# Shaping a nanobody against a bacterial HPt domain

A glutamate stands out beside the leucines and alanines on one helical face of the target, an HPt domain-containing protein from Kordiimonas sediminis. All structures and outcomes here come from computation, not experiment.

Target sequence: MLDLRQSATVQQLISDVGEDAFLMLSEALIAEIQNAQQSLPRYLADKDWHMLEVDAHAMKSAARSFGAEALADACLDLEKYGQSSGTDGDAKAILNTFDTAAVETLNAIKKL

Starting nanobody: EVQLVESGGGLVQAGGSLRLSCVASGITYYLNFMAWYRQPPGNERDWVATILRVTITYADSVKGRFTVSRDNAKNTLYLQMNSLEPEDTATYYCWDVSTRIWGQGTLVTVSS

Backbone model:
Amino acid sequence: MLDLRQSATVQQLISDVGEDAFLMLSEALIAEIQNAQQSLPRYLADKDWHMLEVDAHAMKSAARSFGAEALADACLDLEKYGQSSGTDGDAKAILNTFDTAAVETLNAIKKL
Amino acid sequence: EVQLVESGGGLVQAGGSLRLSCVASGITYYLNFMAWYRQPPGNERDWVATILRVTITYADSVKGRFTVSRDNAKNTLYLQMNSLEPEDTATYYCWDVSTRIWGQGTLVTVSS
Repeated sequence: MLDLRQSATVQQLISDVGEDAFLMLSEALIAEIQNAQQSLPRYLADKDWHMLEVDAHAMKSAARSFGAEALADACLDLEKYGQSSGTDGDAKAILNTFDTAAVETLNAIKKL
Repeated sequence: EVQLVESGGGLVQAGGSLRLSCVASGITYYLNFMAWYRQPPGNERDWVATILRVTITYADSVKGRFTVSRDNAKNTLYLQMNSLEPEDTATYYCWDVSTRIWGQGTLVTVSS
């Protein structure tokens, strides 16, 4: 079970910005993940490799800043898939991993 | 290495406007997870606003008056500050959340 508050990354973020700002940022992360759940599969389906790479990179950075490492790793795989113009990996498997990690992260944020 | 340089601060009368800029170097795509903070004289740094991949979030105290925008071609983050009040007097910092790098700050003084 993912527990974001036990992450050293999150503990440092709370130390940097305070509890109130952390909670506001975590709600923004919910919106980001929900948007990415729509946009990343769409870019992949459209073979928009540039936007897949850019969007996945941005989602990876946000996830990593919140200690959501499984989601960040899945986004890295999507980013690499876009960088390779759809030749580095199994698109269906990568999307399934991303969706699983996204749901896990969303559930963890709701328990904050 | 990311470097952040703020500019655009100065003295302005209450009710006035200023636009702050934060120029980032070392970022290869779009600005990812960036924030504006401010430190009023003699006080701690307060969160002002955050821009993520697609989401912009504001502190309640500035909502409706401040607007964040970004120009990825120039690697520049902006803070448009309208309807300024003496309570907005502070040194304003941009912050790259993912690298935890702060800018040096730009002073905004709002006179009554």

That glutamate, the target's Glu32, initially forms a salt bridge with the binder's Arg53 and hydrogen bonds with the backbone of its CDR2 loop. Nearby, the binder's Phe33 rests against target Leu25, Ser65 and Phe66.

Every change is made in the binder. Each variant is built on and compared with the reference, the best design so far.

## S98D

S98D, in CDR3, underperforms the starting design in silico. Serine only grazes the target's Ser65, whereas aspartate forms a hydrogen bond with it. That bond may not repay the cost of drawing a charged group partly out of water.

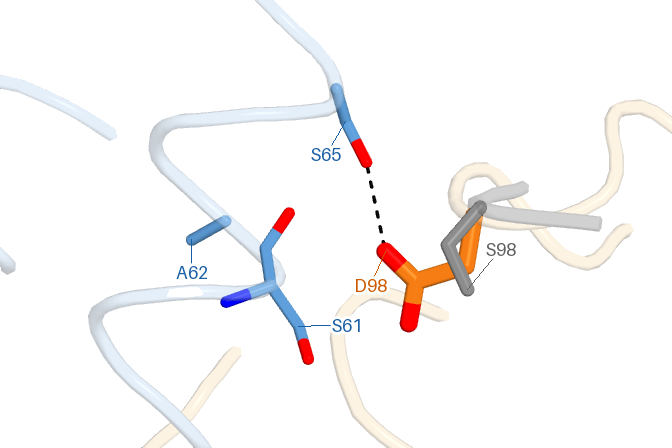
S98D near target Ser61, Ala62 and Ser65, with the old side chain gray, the new one orange and target residues blue. Each close-up shows one of several predicted models, with close polar atoms joined by dashes; the text goes by what most predictions agree on, which may be fewer bonds.

## Y29S and W95Y

Pairing Y29S in CDR1 with W95Y in CDR3 also underperforms. Serine gives up a faint contact with target His57. Trp95 lies against target Leu13, Asp16 and Val17, while the smaller tyrosine hydrogen-bonds to Asp16 and keeps Val17 but loses Leu13. The binder's Arg53 also loses hydrogen bonds, and neither change can be blamed alone.

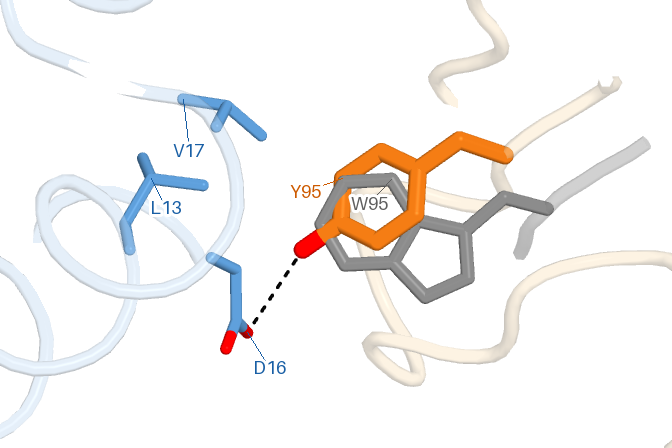
W95Y beside target Leu13, Asp16 and Val17.

## N32F and I56K

With N32F in CDR1 and I56K in CDR2, the variant outperforms the start in silico and becomes the reference. Asparagine meets only Ala58 on the target, while phenylalanine also reaches Val54. Elsewhere, the binder's Tyr29 gains a hydrogen bond to target Gln83. Neither residue at binder position 56 makes a lasting contact, so better nonpolar coverage from Phe32 is the likelier cause, though it is not tested alone.

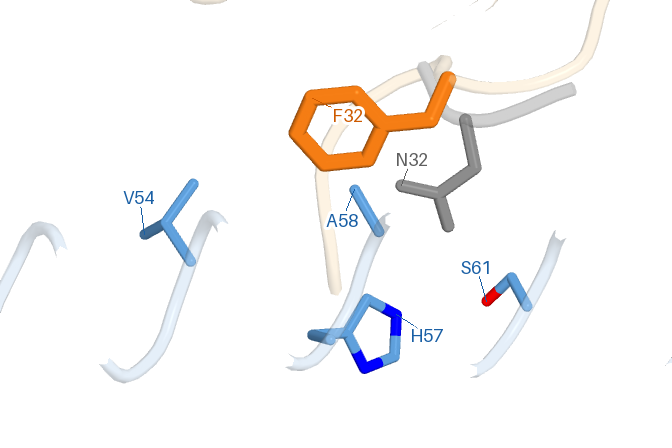
N32F with target Val54, His57, Ala58 and Ser61.

## F32I and R53G

F32I and R53G together outperform the reference, and both are carried forward. Ile32 fits against target Glu32, Ala58 and Ala62, leaving Val54. Glycine gives up the arginine's salt bridges to target Glu32 and Asp55, along with its hydrogen bonds.

The nanobody shifts: its Tyr30 reaches target Ala58, its Phe33 reaches Leu13, and its framework Tyr37 hydrogen-bonds to Asp16, although its Tyr29 loses hydrogen bonds. Smaller side chains may allow a fit worth more than the lost polar network.

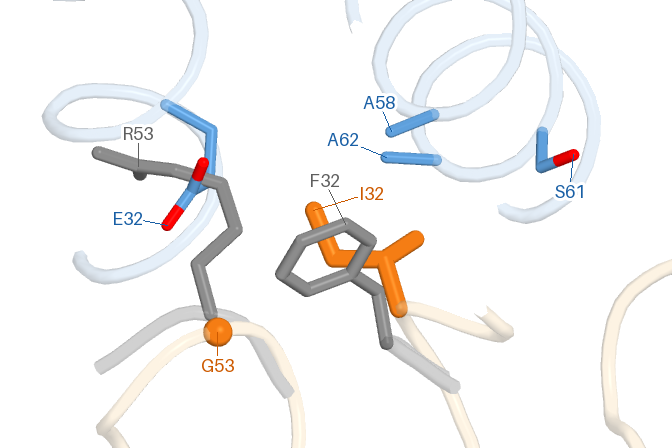
F32I and R53G near target Glu32, Ala58, Ser61 and Ala62, with the old binder laid onto the new pose.

## Y29Q and T57V

The combination of Y29Q and the CDR2 change T57V underperforms in silico. Tyr29 now leans on target His57, a contact that glutamine does not hold. Valine touches the same target residues as threonine, Ala21, Met24 and Leu25, while the binder's Phe33 loses target Leu13. The contacts point toward the missing tyrosine, without proving it responsible.

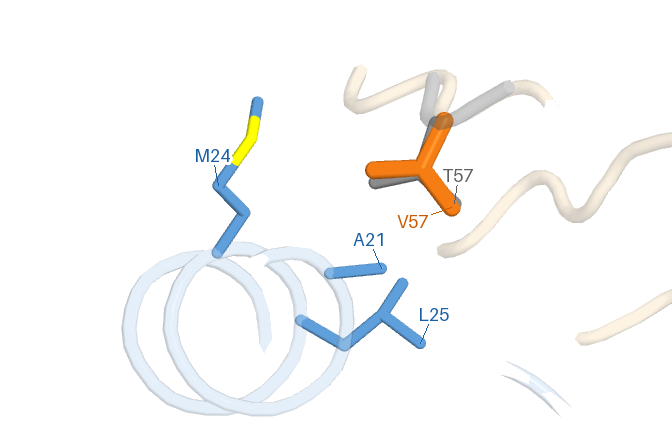
T57V beside target Ala21, Met24 and Leu25.

## Y29L

On its own, Y29L underperforms the reference. Leucine keeps target His57 and adds Val54, and the binder's Arg100 gains a hydrogen bond to target Thr9, so the contacts do not explain the result. A flat aromatic ring may suit histidine better than a branched chain does.

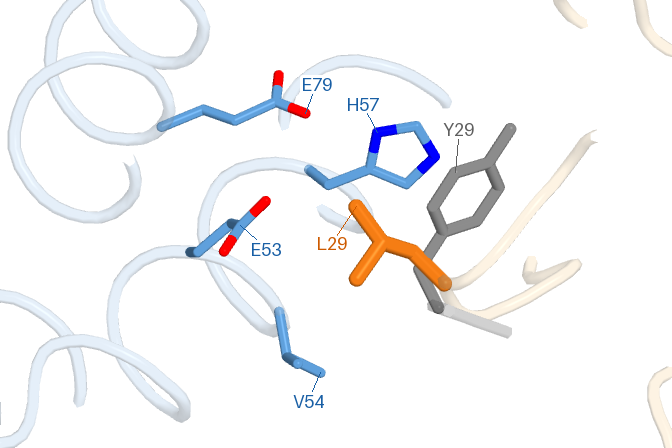
Y29L among target Glu53, Val54, His57 and Glu79.

## Y29N

Y29N underperforms by a wide margin in silico. The short, polar asparagine loses target His57 and finds no stable partner in its place. This supports the idea that the position needs the reach and broad face of a ring.

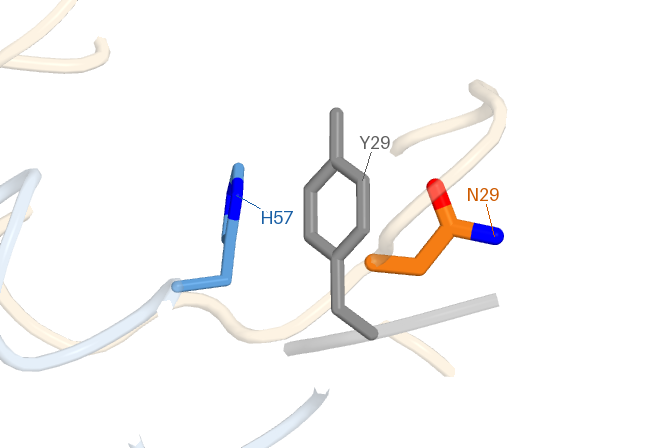
Y29N next to target His57.

## I32D and G53R

Introducing I32D with G53R gives a variant that underperforms. The restored arginine recovers its salt bridges to target Glu32 and Asp55. Aspartate hydrogen-bonds to target His57 and Ser61 but gives up isoleucine's contacts with Glu32 and Ala62. The binder moves, pulling its Tyr29 off target His57 and its Tyr30 off target Val54 and Ala58. The added polar bonds apparently do not make up for this disturbed CDR1 packing.

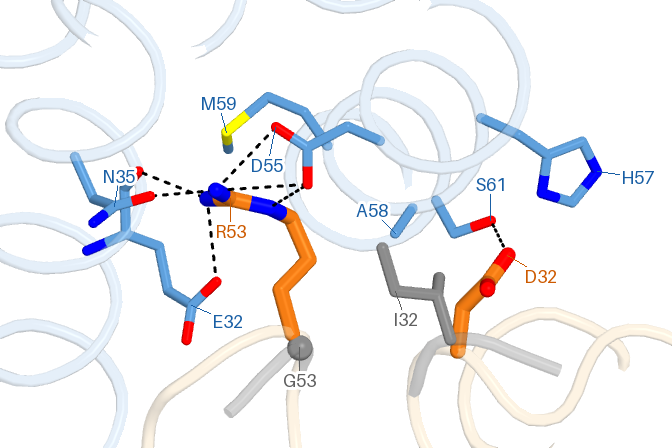
I32D and G53R near target Glu32, Asn35, Asp55, His57 and Ser61, with the old binder laid onto the new pose.

## Y29N and R100Q

Y29N combined with R100Q in CDR3 greatly underperforms the reference. Asparagine again lets go of target His57, and glutamine drops arginine's marginal contact with target Gln12. Since Y29N alone causes a large setback, it could account for this one too.

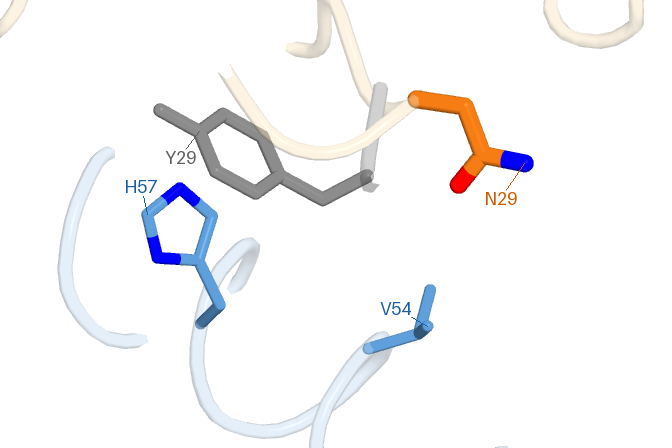
Y29N with target Val54 and His57.

## L52V and K56Y

The CDR2 changes L52V and K56Y underperform severely in silico. In the reference, Leu52 nestles against target Leu25, Ala28 and Phe66, while Lys56 just brushes Met24. The variant cannot be placed reliably on the target, so its contacts offer no explanation. Shortening the leucine may weaken a hydrophobic anchor.

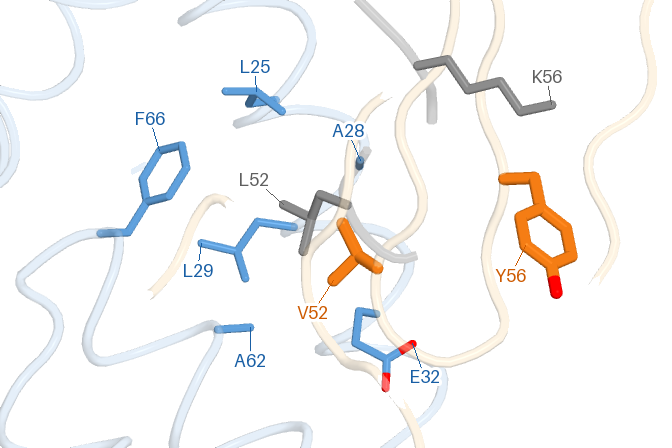
L52V and K56Y with target Leu25, Ala28, Leu29, Glu32, Ala62 and Phe66.

## T28S and L52V

When L52V comes with T28S in CDR1, the variant again underperforms heavily. Serine loses threonine's slight contacts with target His50 and Val54. Valine touches target Ala28 and Glu32 but no longer Leu25 or Phe66, and the nanobody settles differently. Both L52V variants fare badly, suggesting that leucine's length matters, although neither isolates the change.

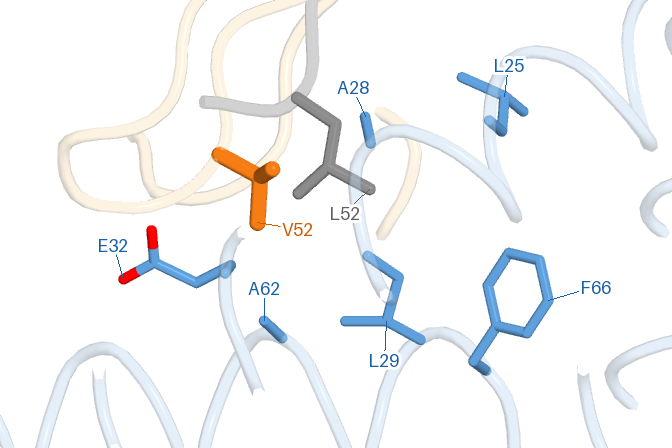
L52V facing target Leu25, Ala28, Glu32 and Phe66.

## S98G and R100S

Trimming CDR3 with S98G and R100S leaves the variant about level with the reference, which is kept. Ser98 sits against target Ser61, whereas glycine only skims Ser61 and Ser65. Ser100 lacks arginine's light touch on target Gln12. Neither original side chain seems to contribute much.

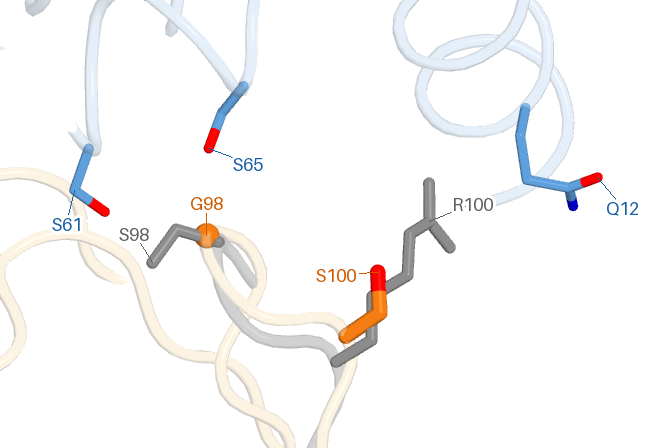
S98G and R100S with target Gln12, Ser61 and Ser65.

## T57Y

T57Y underperforms in silico. Threonine lies against target Ala21, Met24 and Leu25, but tyrosine retains only Met24. The ring is probably too bulky to settle into the same spot on the helix.

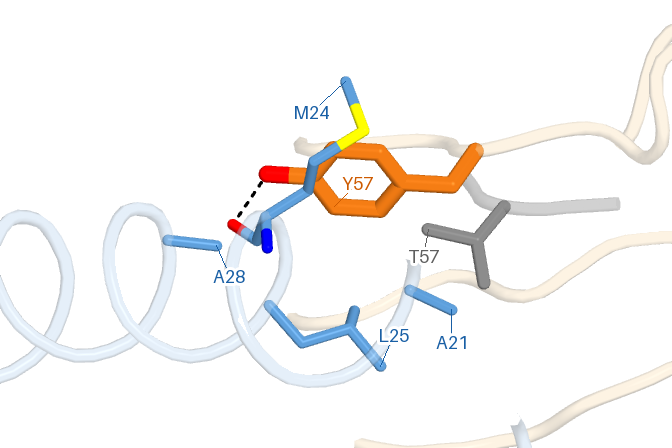
T57Y near target Ala21, Met24, Leu25 and Ala28.

## I32M

The I32M variant underperforms the reference. Methionine keeps isoleucine's contacts with target Glu32 and Ala58 but misses Ala62. Both residues are nonpolar, so shape is the likely difference: a compact, branched side chain may fill this space better than a long, flexible one.

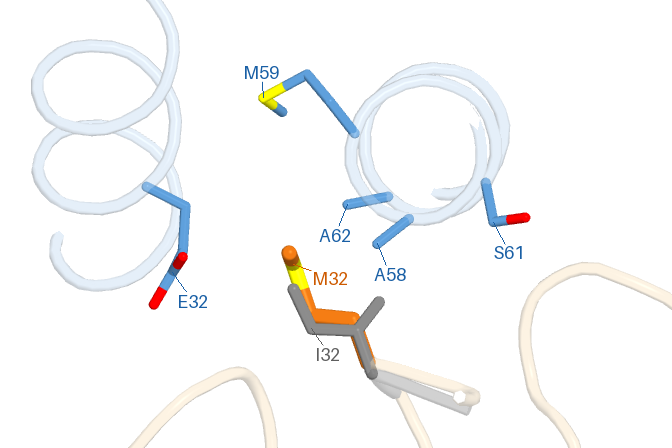
I32M among target Glu32, Ala58, Met59, Ser61 and Ala62.

## T57V

Made alone, T57V outperforms in silico and gives the new reference. Valine meets the same target residues, Ala21, Met24 and Leu25, and the binder's Trp47 gains contact with target Asp16. Swapping threonine's hydroxyl for a methyl preserves the shape and plausibly suits this nonpolar patch better. The earlier setback with Y29Q and T57V therefore probably comes from Y29Q, showing how one change can mask another.

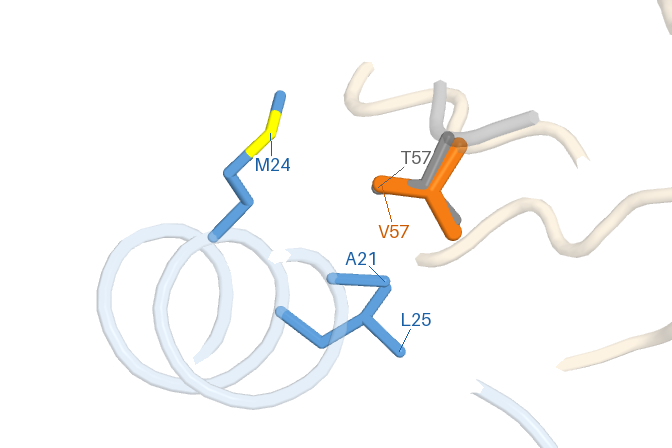
T57V against target Ala21, Met24 and Leu25.

## I32N

Restoring the original asparagine with I32N underperforms the reference. Isoleucine's packing against target Glu32 and Ala58 gives way to a hydrogen bond with Glu32. The binder's Tyr30, Phe33 and Trp47 also lose contacts, which suggests that isoleucine helps seat the wider interface.

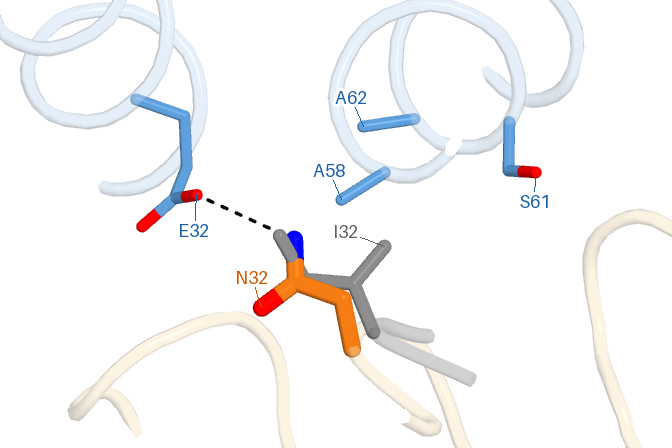
I32N near target Glu32, Ala58, Ser61 and Ala62.

## L52Q and G53A

Together, L52Q and G53A underperform by a large margin in silico. Leucine contacts target Leu25, Ala28, Leu29 and Phe66, while glutamine abandons them for Glu32. The backbone of the binder's Ala53 hydrogen-bonds to that same glutamate, and the nanobody is displaced. Loss of the hydrophobic anchor is a likely cause, though alanine's added methyl may contribute.

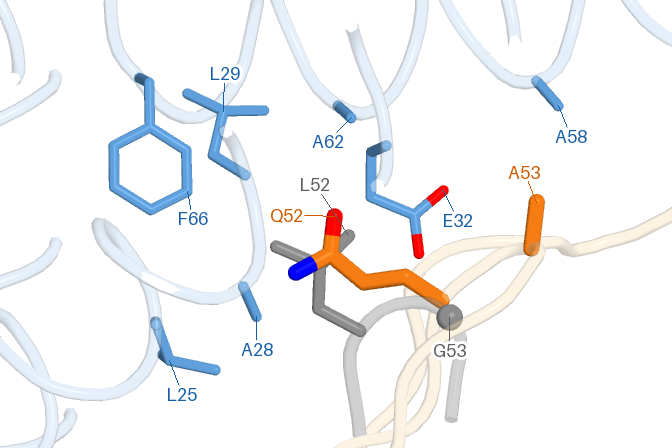
L52Q and G53A with target Leu25, Ala28, Leu29, Glu32 and Phe66.

## The resulting design

The best design is the variant made by the single T57V change. It differs from the start by N32I, R53G, I56K and T57V, and far outperforms it in silico, with a confidently predicted interface.

Final nanobody: EVQLVESGGGLVQAGGSLRLSCVASGITYYLIFMAWYRQPPGNERDWVATILGVTKVYADSVKGRFTVSRDNAKNTLYLQMNSLEPEDTATYYCWDVSTRIWGQGTLVTVSS

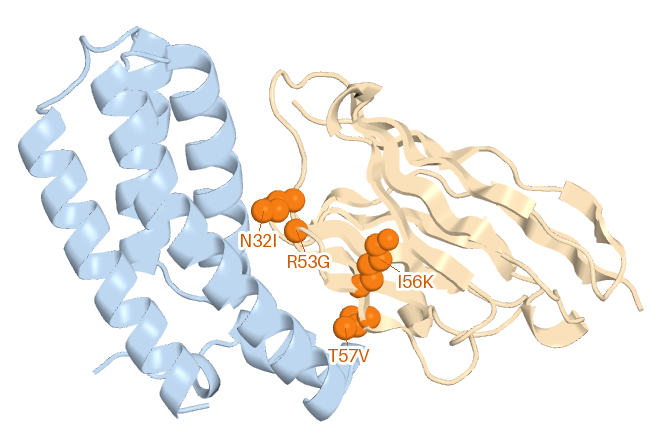
The whole final complex, with the target pale blue, the binder pale orange and side chains that differ from the start as orange spheres.

## What this target wants

The predictions favor nonpolar side chains of the right size. In CDR2, that means leucine at 52 for the patch around target Leu25 and Phe66, and valine at 57 for target Ala21, Met24 and Leu25. In CDR1, it means tyrosine at 29 against target His57, and isoleucine at 32 against target Glu32 and Ala58, accompanied by glycine at binder position 53. The binder's Tyr30, Phe33, Tyr37 and Trp47 also form part of the modelled interface but are never varied, while its positions 98 and 100 tolerate trimming.

The predictions disfavor replacing the binder's Tyr29, placing polar or flexible residues at 32, or putting a bulky ring at 57. Shorter or polar residues at 52 also look costly, though they appear only in paired changes. Extra hydrogen bonds and salt bridges, even to the target's conspicuous Glu32, are not predicted to improve binding when they come at the expense of close packing.